Mutating a minibinder against septicolysin

A tryptophan, with its broad, flat indole ring, was the most distinctive residue of a helical site on the bacterial protein septicolysin. Small hydrophobic side chains lay nearby, along with polar and charged ones, and a 69-residue minibinder was modelled against this surface. All structures and outcomes here were computed, and none was confirmed by experiment.

Target sequence: MKLAEALVQRKAVKEKLERLKQRLCDNAKVQEGDRPNEDPTVLLREVDSTLTELETLTVRINRTNIATAMPDGSGTLMEAIARRDMLNLKRAILESVIDGAGPPRERWVMTRSEIKWRPTVDVAQVQKEIDALAKAYRELDTQIQAVNWTAELAE

Starting binder sequence: GDELDEDGLTARDRARIREYARRIEAILDRGPESPRFTPEMLEPMRELWRRIKAQRSPDLHKAFLERLQ

The predicted pose of the binder on its target:
Amino acid sequence: MKLAEALVQRKAVKEKLERLKQRLCDNAKVQEGDRPNEDPTVLLREVDSTLTELETLTVRINRTNIATAMPDGSGTLMEAIARRDMLNLKRAILESVIDGAGPPRERWVMTRSEIKWRPTVDVAQVQKEIDALAKAYRELDTQIQAVNWTAELAE
Amino acid sequence: GDELDEDGLTARDRARIREYARRIEAILDRGPESPRFTPEMLEPMRELWRRIKAQRSPDLHKAFLERLQ
Repeated sequence: MKLAEALVQRKAVKEKLERLKQRLCDNAKVQEGDRPNEDPTVLLREVDSTLTELETLTVRINRTNIATAMPDGSGTLMEAIARRDMLNLKRAILESVIDGAGPPRERWVMTRSEIKWRPTVDVAQVQKEIDALAKAYRELDTQIQAVNWTAELAE
Repeated sequence: GDELDEDGLTARDRARIREYARRIEAILDRGPESPRFTPEMLEPMRELWRRIKAQRSPDLHKAFLERLQ
């Protein structure tokens, strides 16, 4: 199967586990003299089977990410994913820096007129860097998605 | 209601399947108009959809739709 198919299946297995958890919680106790609507022993076996499936998919996806080369020769798919994620993390950090460089929002700060705040970063330059990071993220993410849809899932 | 049909699906499950399928098919019919899709992605996406559609699983439908978005 393709790597992208395995990623879809892993997400669906995680959703199934969340619902199995809820069904177990709903059947974990009953009023004395009653029986649960679903047998918790059967549900627990289903959880174990589903966890085995999730473990297998997770291992195979990770092996595929390590074993797959990017078409541009820049490195492995695993390395490309890490680079993409760091681009987005840096963008998010710089977004927070810009928000922190702005004037205080609280009205009580306005009544302390002799206390002034100033930015210590070039906001225009940081915004330009944010835009460059967003563009680099989108370009790399498109390359990663193309590989996800064409790479075969490893054993 | 919450009554299961012959495939083990509730009425809510059947409604989710129909809605997700409608949205997935709209995206795949547009094809490479999205900046996120390259032409080499489209046939693997359509092939996977044919297999997922036959399974009638709300979770698989949702997970596939999220991958396309």

The binder faced the site mainly with its second and third helices. Each variant was built on the best design so far, called the reference, and compared with it. All mutations were in the binder.

Once R36Y+R51N was introduced, the design became a far weaker binder in the prediction. Binder Arg36, in a loop, had formed a salt bridge with target Asp141, and Arg51 in helix 2 had formed another with target Glu5. Both replacements were neutral, but the variant could not be placed reliably on the target, and neither mutation could be blamed alone.

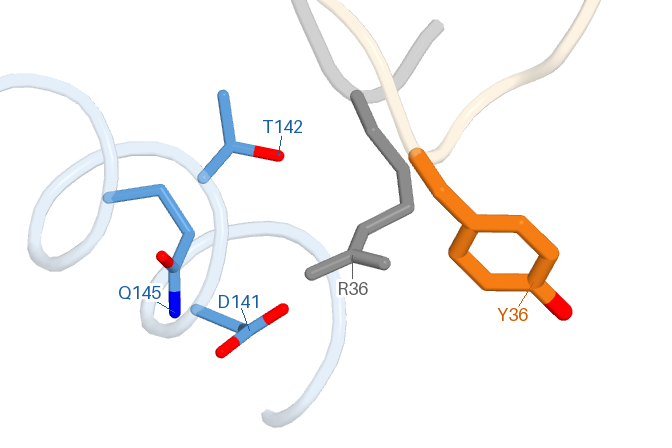
R36Y laid onto the earlier pose near target Asp141, Thr142 and Gln145, with the old side chain gray, the new one orange and target residues blue. Only one of the repeated predictions is pictured each time, with dashes for its possible hydrogen bonds; some don't hold up in repeat predictions, and the text doesn't count them.

In simulations of the complex, the R51K variant bound far less favorably than the reference. Lysine kept the positive charge that had paired with target Glu5, yet no dependable binding pose emerged. The starting interface may have relied on arginine's longer reach and broader hydrogen bonding.

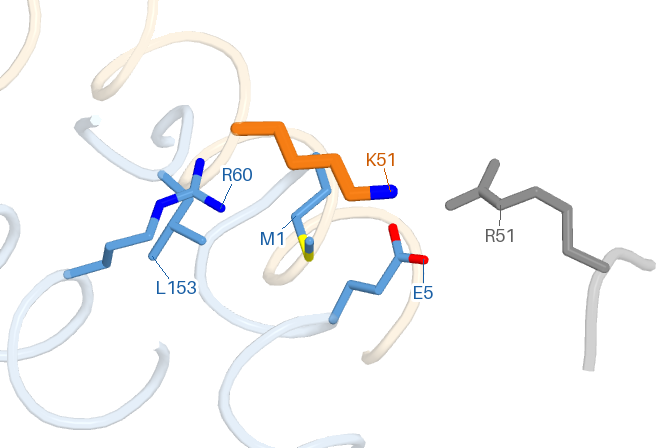
R51K laid onto the earlier pose, with target Met1, Glu5, Arg60 and Leu153.

Variant D59S+L60F showed a large loss in predicted affinity. In binder helix 3, Asp59 had touched target Ala12 and paired with Arg19, while binder Leu60 had rested against target Gln9 and Ala12. Serine removed a charge and phenylalanine added bulk. Either could have hurt, and the variant's placement was too uncertain to tell.

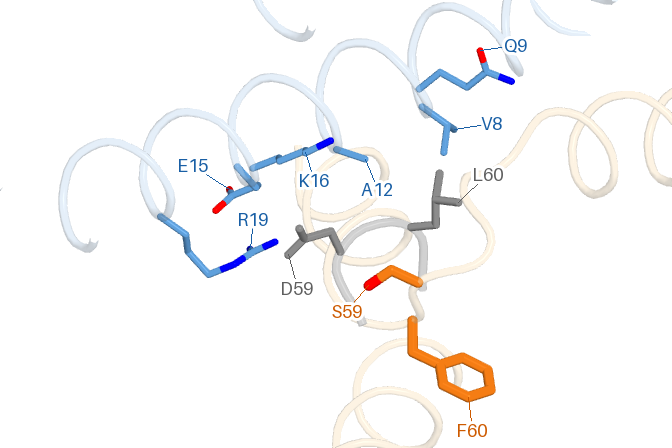
D59S+L60F laid onto the earlier pose, with target residues including Gln9, Ala12 and Arg19.

The D59E variant was compared with the reference, and its predicted binding was judged far worse. Glutamate retained the charge that had attracted target Arg19 but held it one carbon farther out. This suggested that length mattered here, although there was no trustworthy pose to show how.

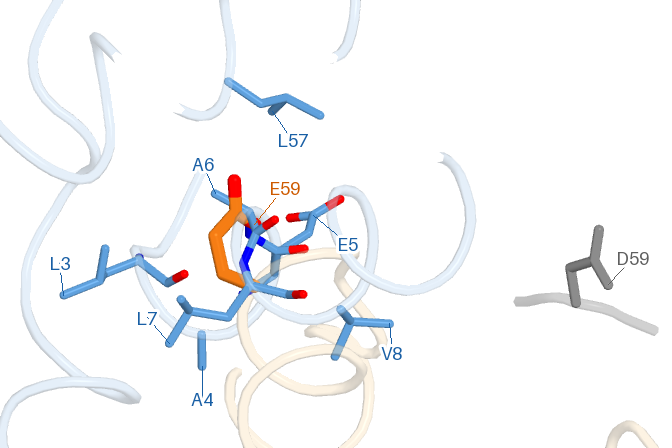
D59E laid onto the earlier pose, with target residues including Ala4, Glu5, Leu7 and Val8.

Our model estimated that R36Y+M45Y diminished binding. The variant gave up the arginine that had paired with target Asp141, and it put a rigid ring in place of flexible Met45, which had reached from helix 2 to the target tryptophan, Trp149. The new contacts could not be established, and the starting design remained the reference.

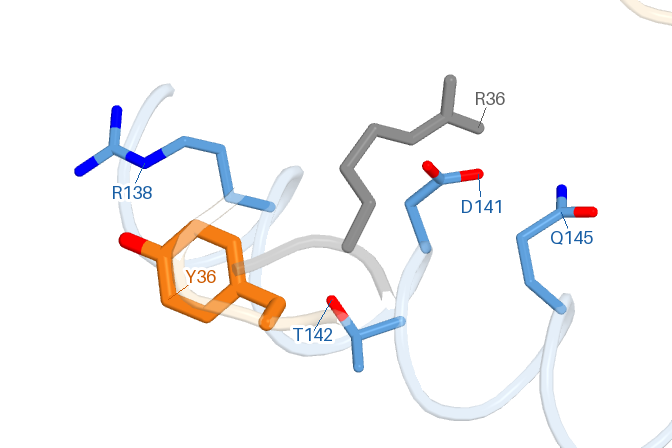
R36Y laid onto the earlier pose, with target Arg138, Asp141, Thr142 and Gln145.

Once R67Y was introduced, the design was predicted to bind more tightly. Arg67 in binder helix 3 had lain against target Leu7, Val8 and Trp149 and hydrogen-bonded to Gln145. Tyrosine gave up Leu7, kept the other contacts and added a hydrogen bond to Trp149, while binder Glu66 settled against target Lys11. An aromatic ring with a polar tip probably suited this largely hydrophobic patch better than a charged group did. R67Y was carried forward.

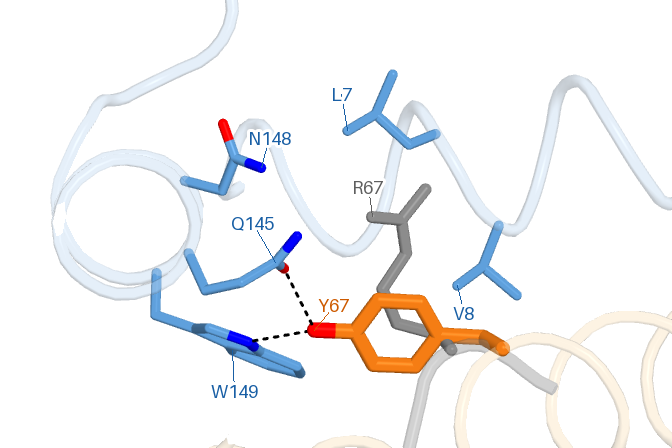
R67Y with target Leu7, Val8, Gln145, Asn148 and Trp149.

In simulations, the R36Y+D59W variant bound far less favorably than the new reference. In that reference, binder Asp59 lay against target Glu15 and Lys16 and still paired with Arg19. Uncharged rings could replace neither this salt bridge nor the one from binder Arg36 to target Asp141. No convincing pose was found, and the two effects could not be separated.

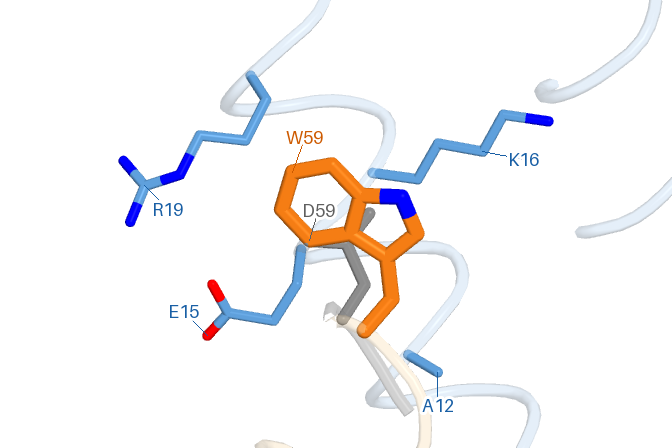
D59W with target Ala12, Glu15, Lys16 and Arg19.

Variant R51K, now built on the design carrying Tyr67, showed essentially no change in predicted affinity. Lysine lay against target Glu5 and preserved the salt bridge. The mutation had been very costly earlier, so the improved interface perhaps depended less on the shape of this side chain. Arginine was retained.

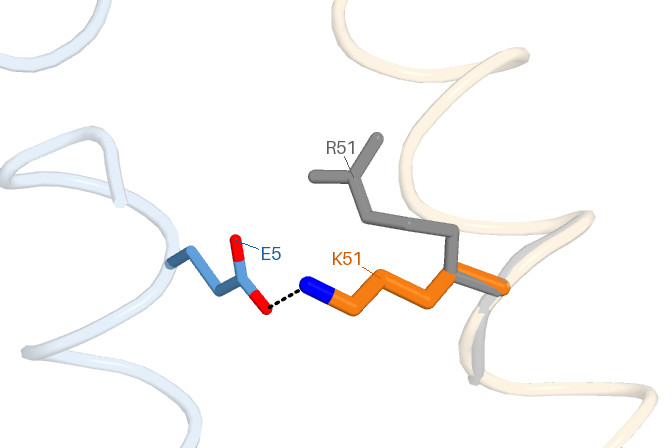
R51K with target Glu5.

The T38I variant was weighed against the reference, and its computed binding was far worse. Binder Thr38, in the loop before helix 2, had only grazed target Thr142, and the variant had no well-defined pose. So faint a contact did not explain the loss. The threonine hydroxyl may instead have steadied the start of the binder's helix.

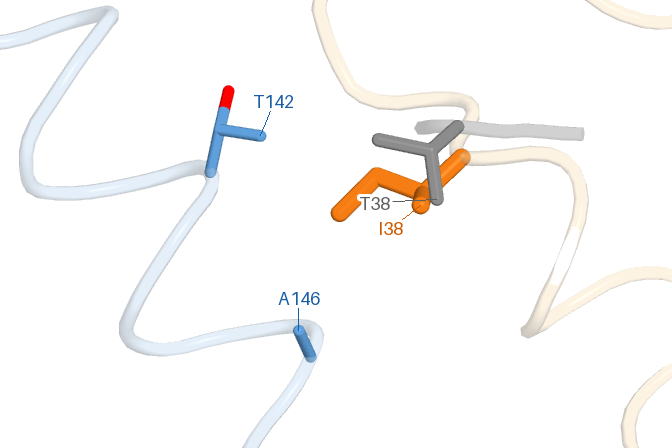
T38I with target Thr142 and Ala146.

Our model estimated that D13N left binding about the same. Neither aspartate nor asparagine at this helix 1 position made a lasting contact with the target, so the charge apparently mattered little. The mutation was not kept.

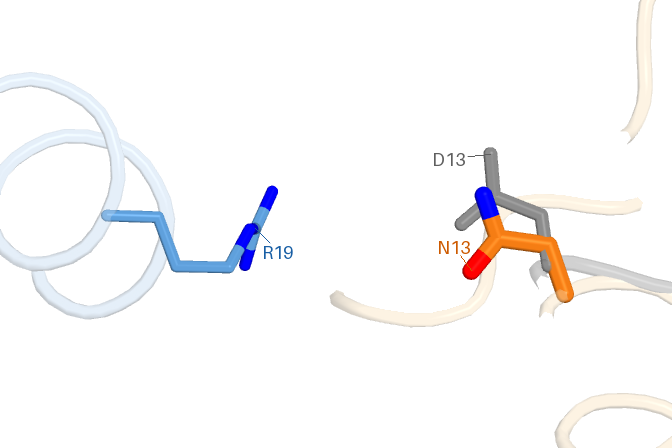
D13N with target Arg19.

Once A63E was introduced, predicted binding became far weaker. Ala63 in binder helix 3 had nestled among target Val8, Lys11 and Ala12. Glutamate lost the Val8 contact and brought a negative charge near target Glu15, which binder Asp59 now also approached. Binder Glu66 lost its salt bridge to target Lys11 as well. Repulsion and crowding probably both disturbed this snug spot.

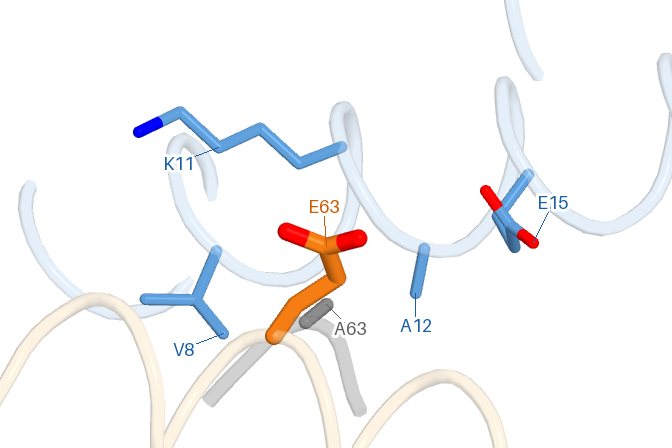
A63E with target Val8, Lys11, Ala12 and Glu15.

In simulations of the complex, the Y67H variant bound far less favorably than the reference. Histidine touched target Leu7, Val8 and Trp149 but lacked tyrosine's hydrogen bonds to Gln145 and Trp149, and binder Pro44 came away from the tryptophan. A ring alone seemed insufficient without tyrosine's reach and hydroxyl.

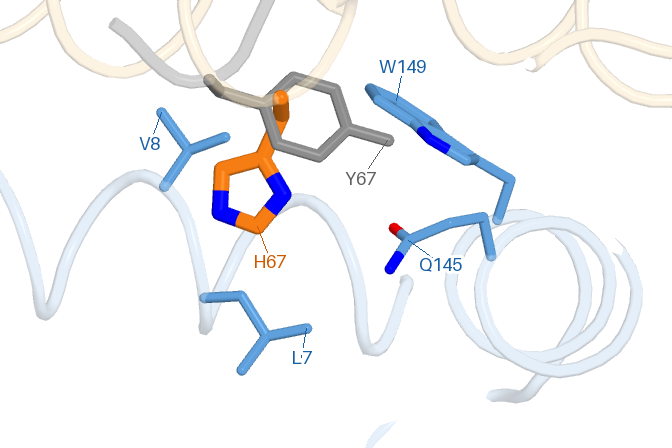
Y67H with target Leu7, Val8, Gln145 and Trp149.

Variant G31A showed a gain in predicted affinity. Neither residue at this helix 1 position held a contact with the target, but the interface shifted elsewhere. Binder Glu40, Met41 and Phe64 gained contacts with target Thr150, Thr142 and Trp149, respectively. Hydrogen bonds from binder Pro35 to target Thr142 and from binder Tyr67 to target Trp149 disappeared, as did the salt bridge of binder Arg36. Alanine favors a helix more than glycine does, so it may have acted through the binder's own shape. This variant became the reference.

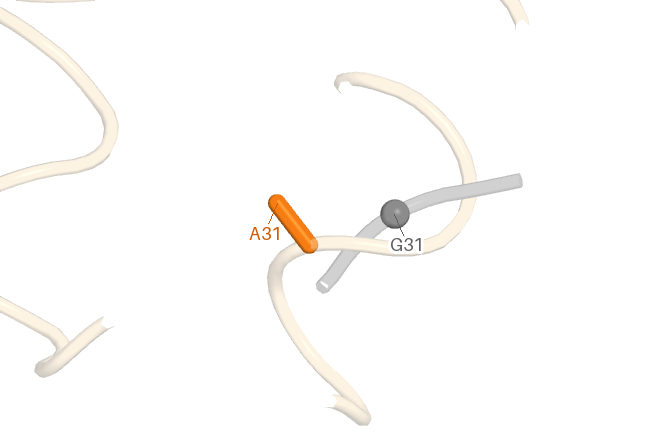
G31A, with no target residue close enough to be drawn.

The L48Y+K62I variant was compared with the reference, and its predicted binding was judged better. In helix 2, Tyr48 kept leucine's contacts with target Glu5 and Trp149 and also reached Val8. In helix 3, Ile62 gave up lysine's salt bridge to target Glu15 and found no lasting partner, while binder Met41 left target Thr142. The larger ring may have filled the space between Val8 and Trp149, but neither mutation was tested alone. Both were carried forward.

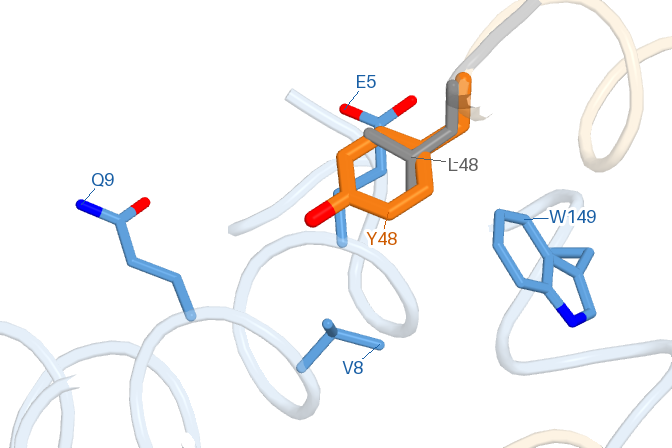
L48Y with target Glu5, Val8, Gln9 and Trp149.

Our model estimated that M45L greatly diminished binding. Leucine still touched target Trp149, but binder Glu40 lost target Thr150. Binder Tyr67 regained its hydrogen bond to Trp149 while losing its contact with target Ala4 and its hydrogen bond to Asn148. A branched side chain may have seated helix 2 differently on the indole than pliable methionine did.

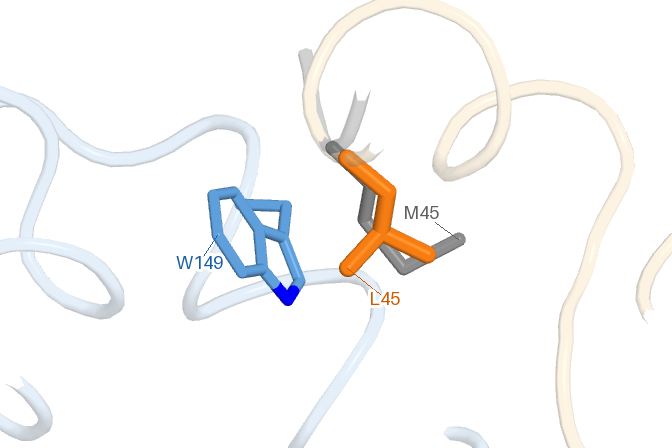
M45L with target Trp149.

Once M41E was introduced, the design was predicted to bind more weakly. Met41 in binder helix 2 had covered target Gln145, Ala146 and Trp149. Glutamate kept the latter two and hydrogen-bonded to the Ala146 backbone, but lost Gln145. The new bond probably did not repay the cost of partly burying a charge.

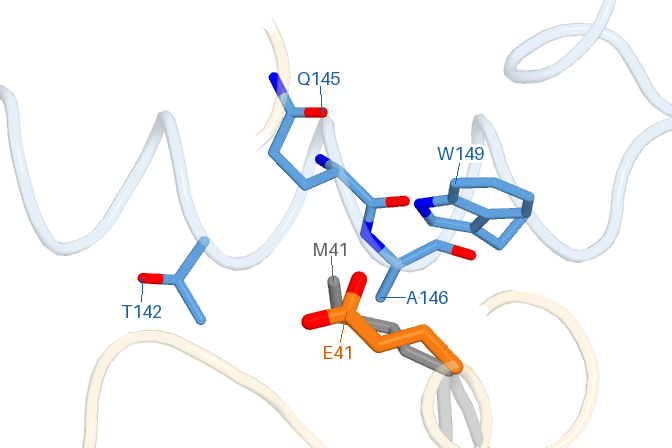
M41E with target Thr142, Gln145, Ala146 and Trp149.

In simulations, the E40S variant bound about as favorably as the reference. Glu40 in binder helix 2 had leaned on target Ala146 and Thr150, whereas serine only brushed Ala146. Those contacts apparently contributed little, and the reference was unchanged.

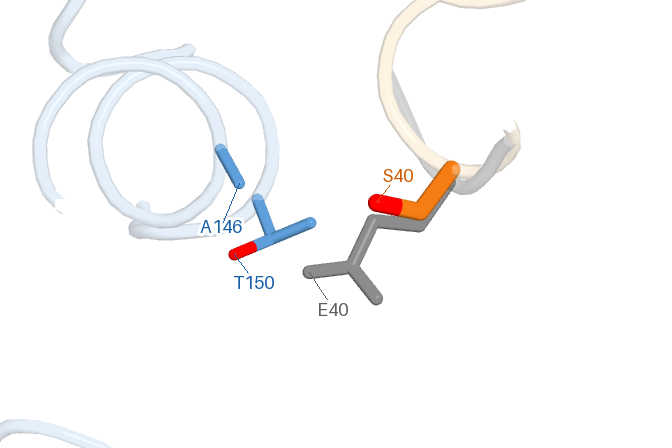
E40S with target Ala146 and Thr150.

The best design overall was G31A+L48Y+K62I+R67Y. It was predicted to bind far better than the starting design, and its interface was modelled with confidence.

Final binder sequence: GDELDEDGLTARDRARIREYARRIEAILDRAPESPRFTPEMLEPMREYWRRIKAQRSPDLHIAFLEYLQ

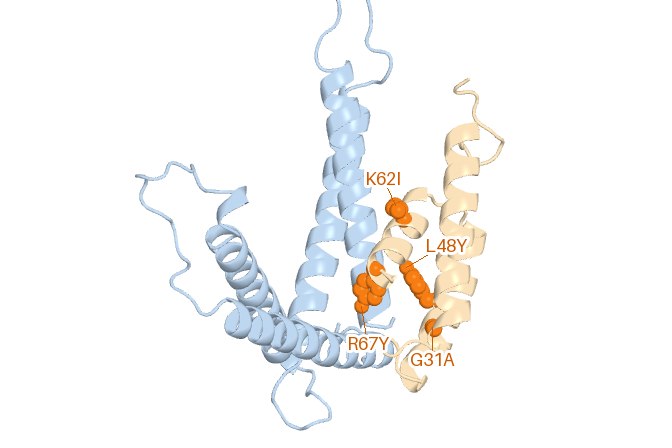
The whole final complex, with the target pale blue, the binder pale orange and the side chains that differ from the start as orange spheres.

The predictions favored a binder that covered target Trp149 and Val8 with hydrophobic and aromatic side chains. Binder Met41, Pro44 and Met45 lay against the tryptophan, while Tyr48, Phe64 and Tyr67 spanned both target residues. Position 67 did best with tyrosine, which combined packing with hydrogen bonds to target Gln145 and Asn148. Flexible methionine was preferred at 41 and 45, small alanine at 63, and helix-forming alanine at 31, away from the contact surface. Tyr48 was supported only together with Ile62.

Around this core, the favored design paired binder Asp59 with target Arg19, binder Glu66 with target Lys11, and binder Arg51 with target Glu5, where lysine was tolerated only after Tyr67 was in place. The predictions argued against an acidic side chain at 41 or 63, leucine at 45, histidine at 67, isoleucine at 38, and replacing Asp59, even with glutamate.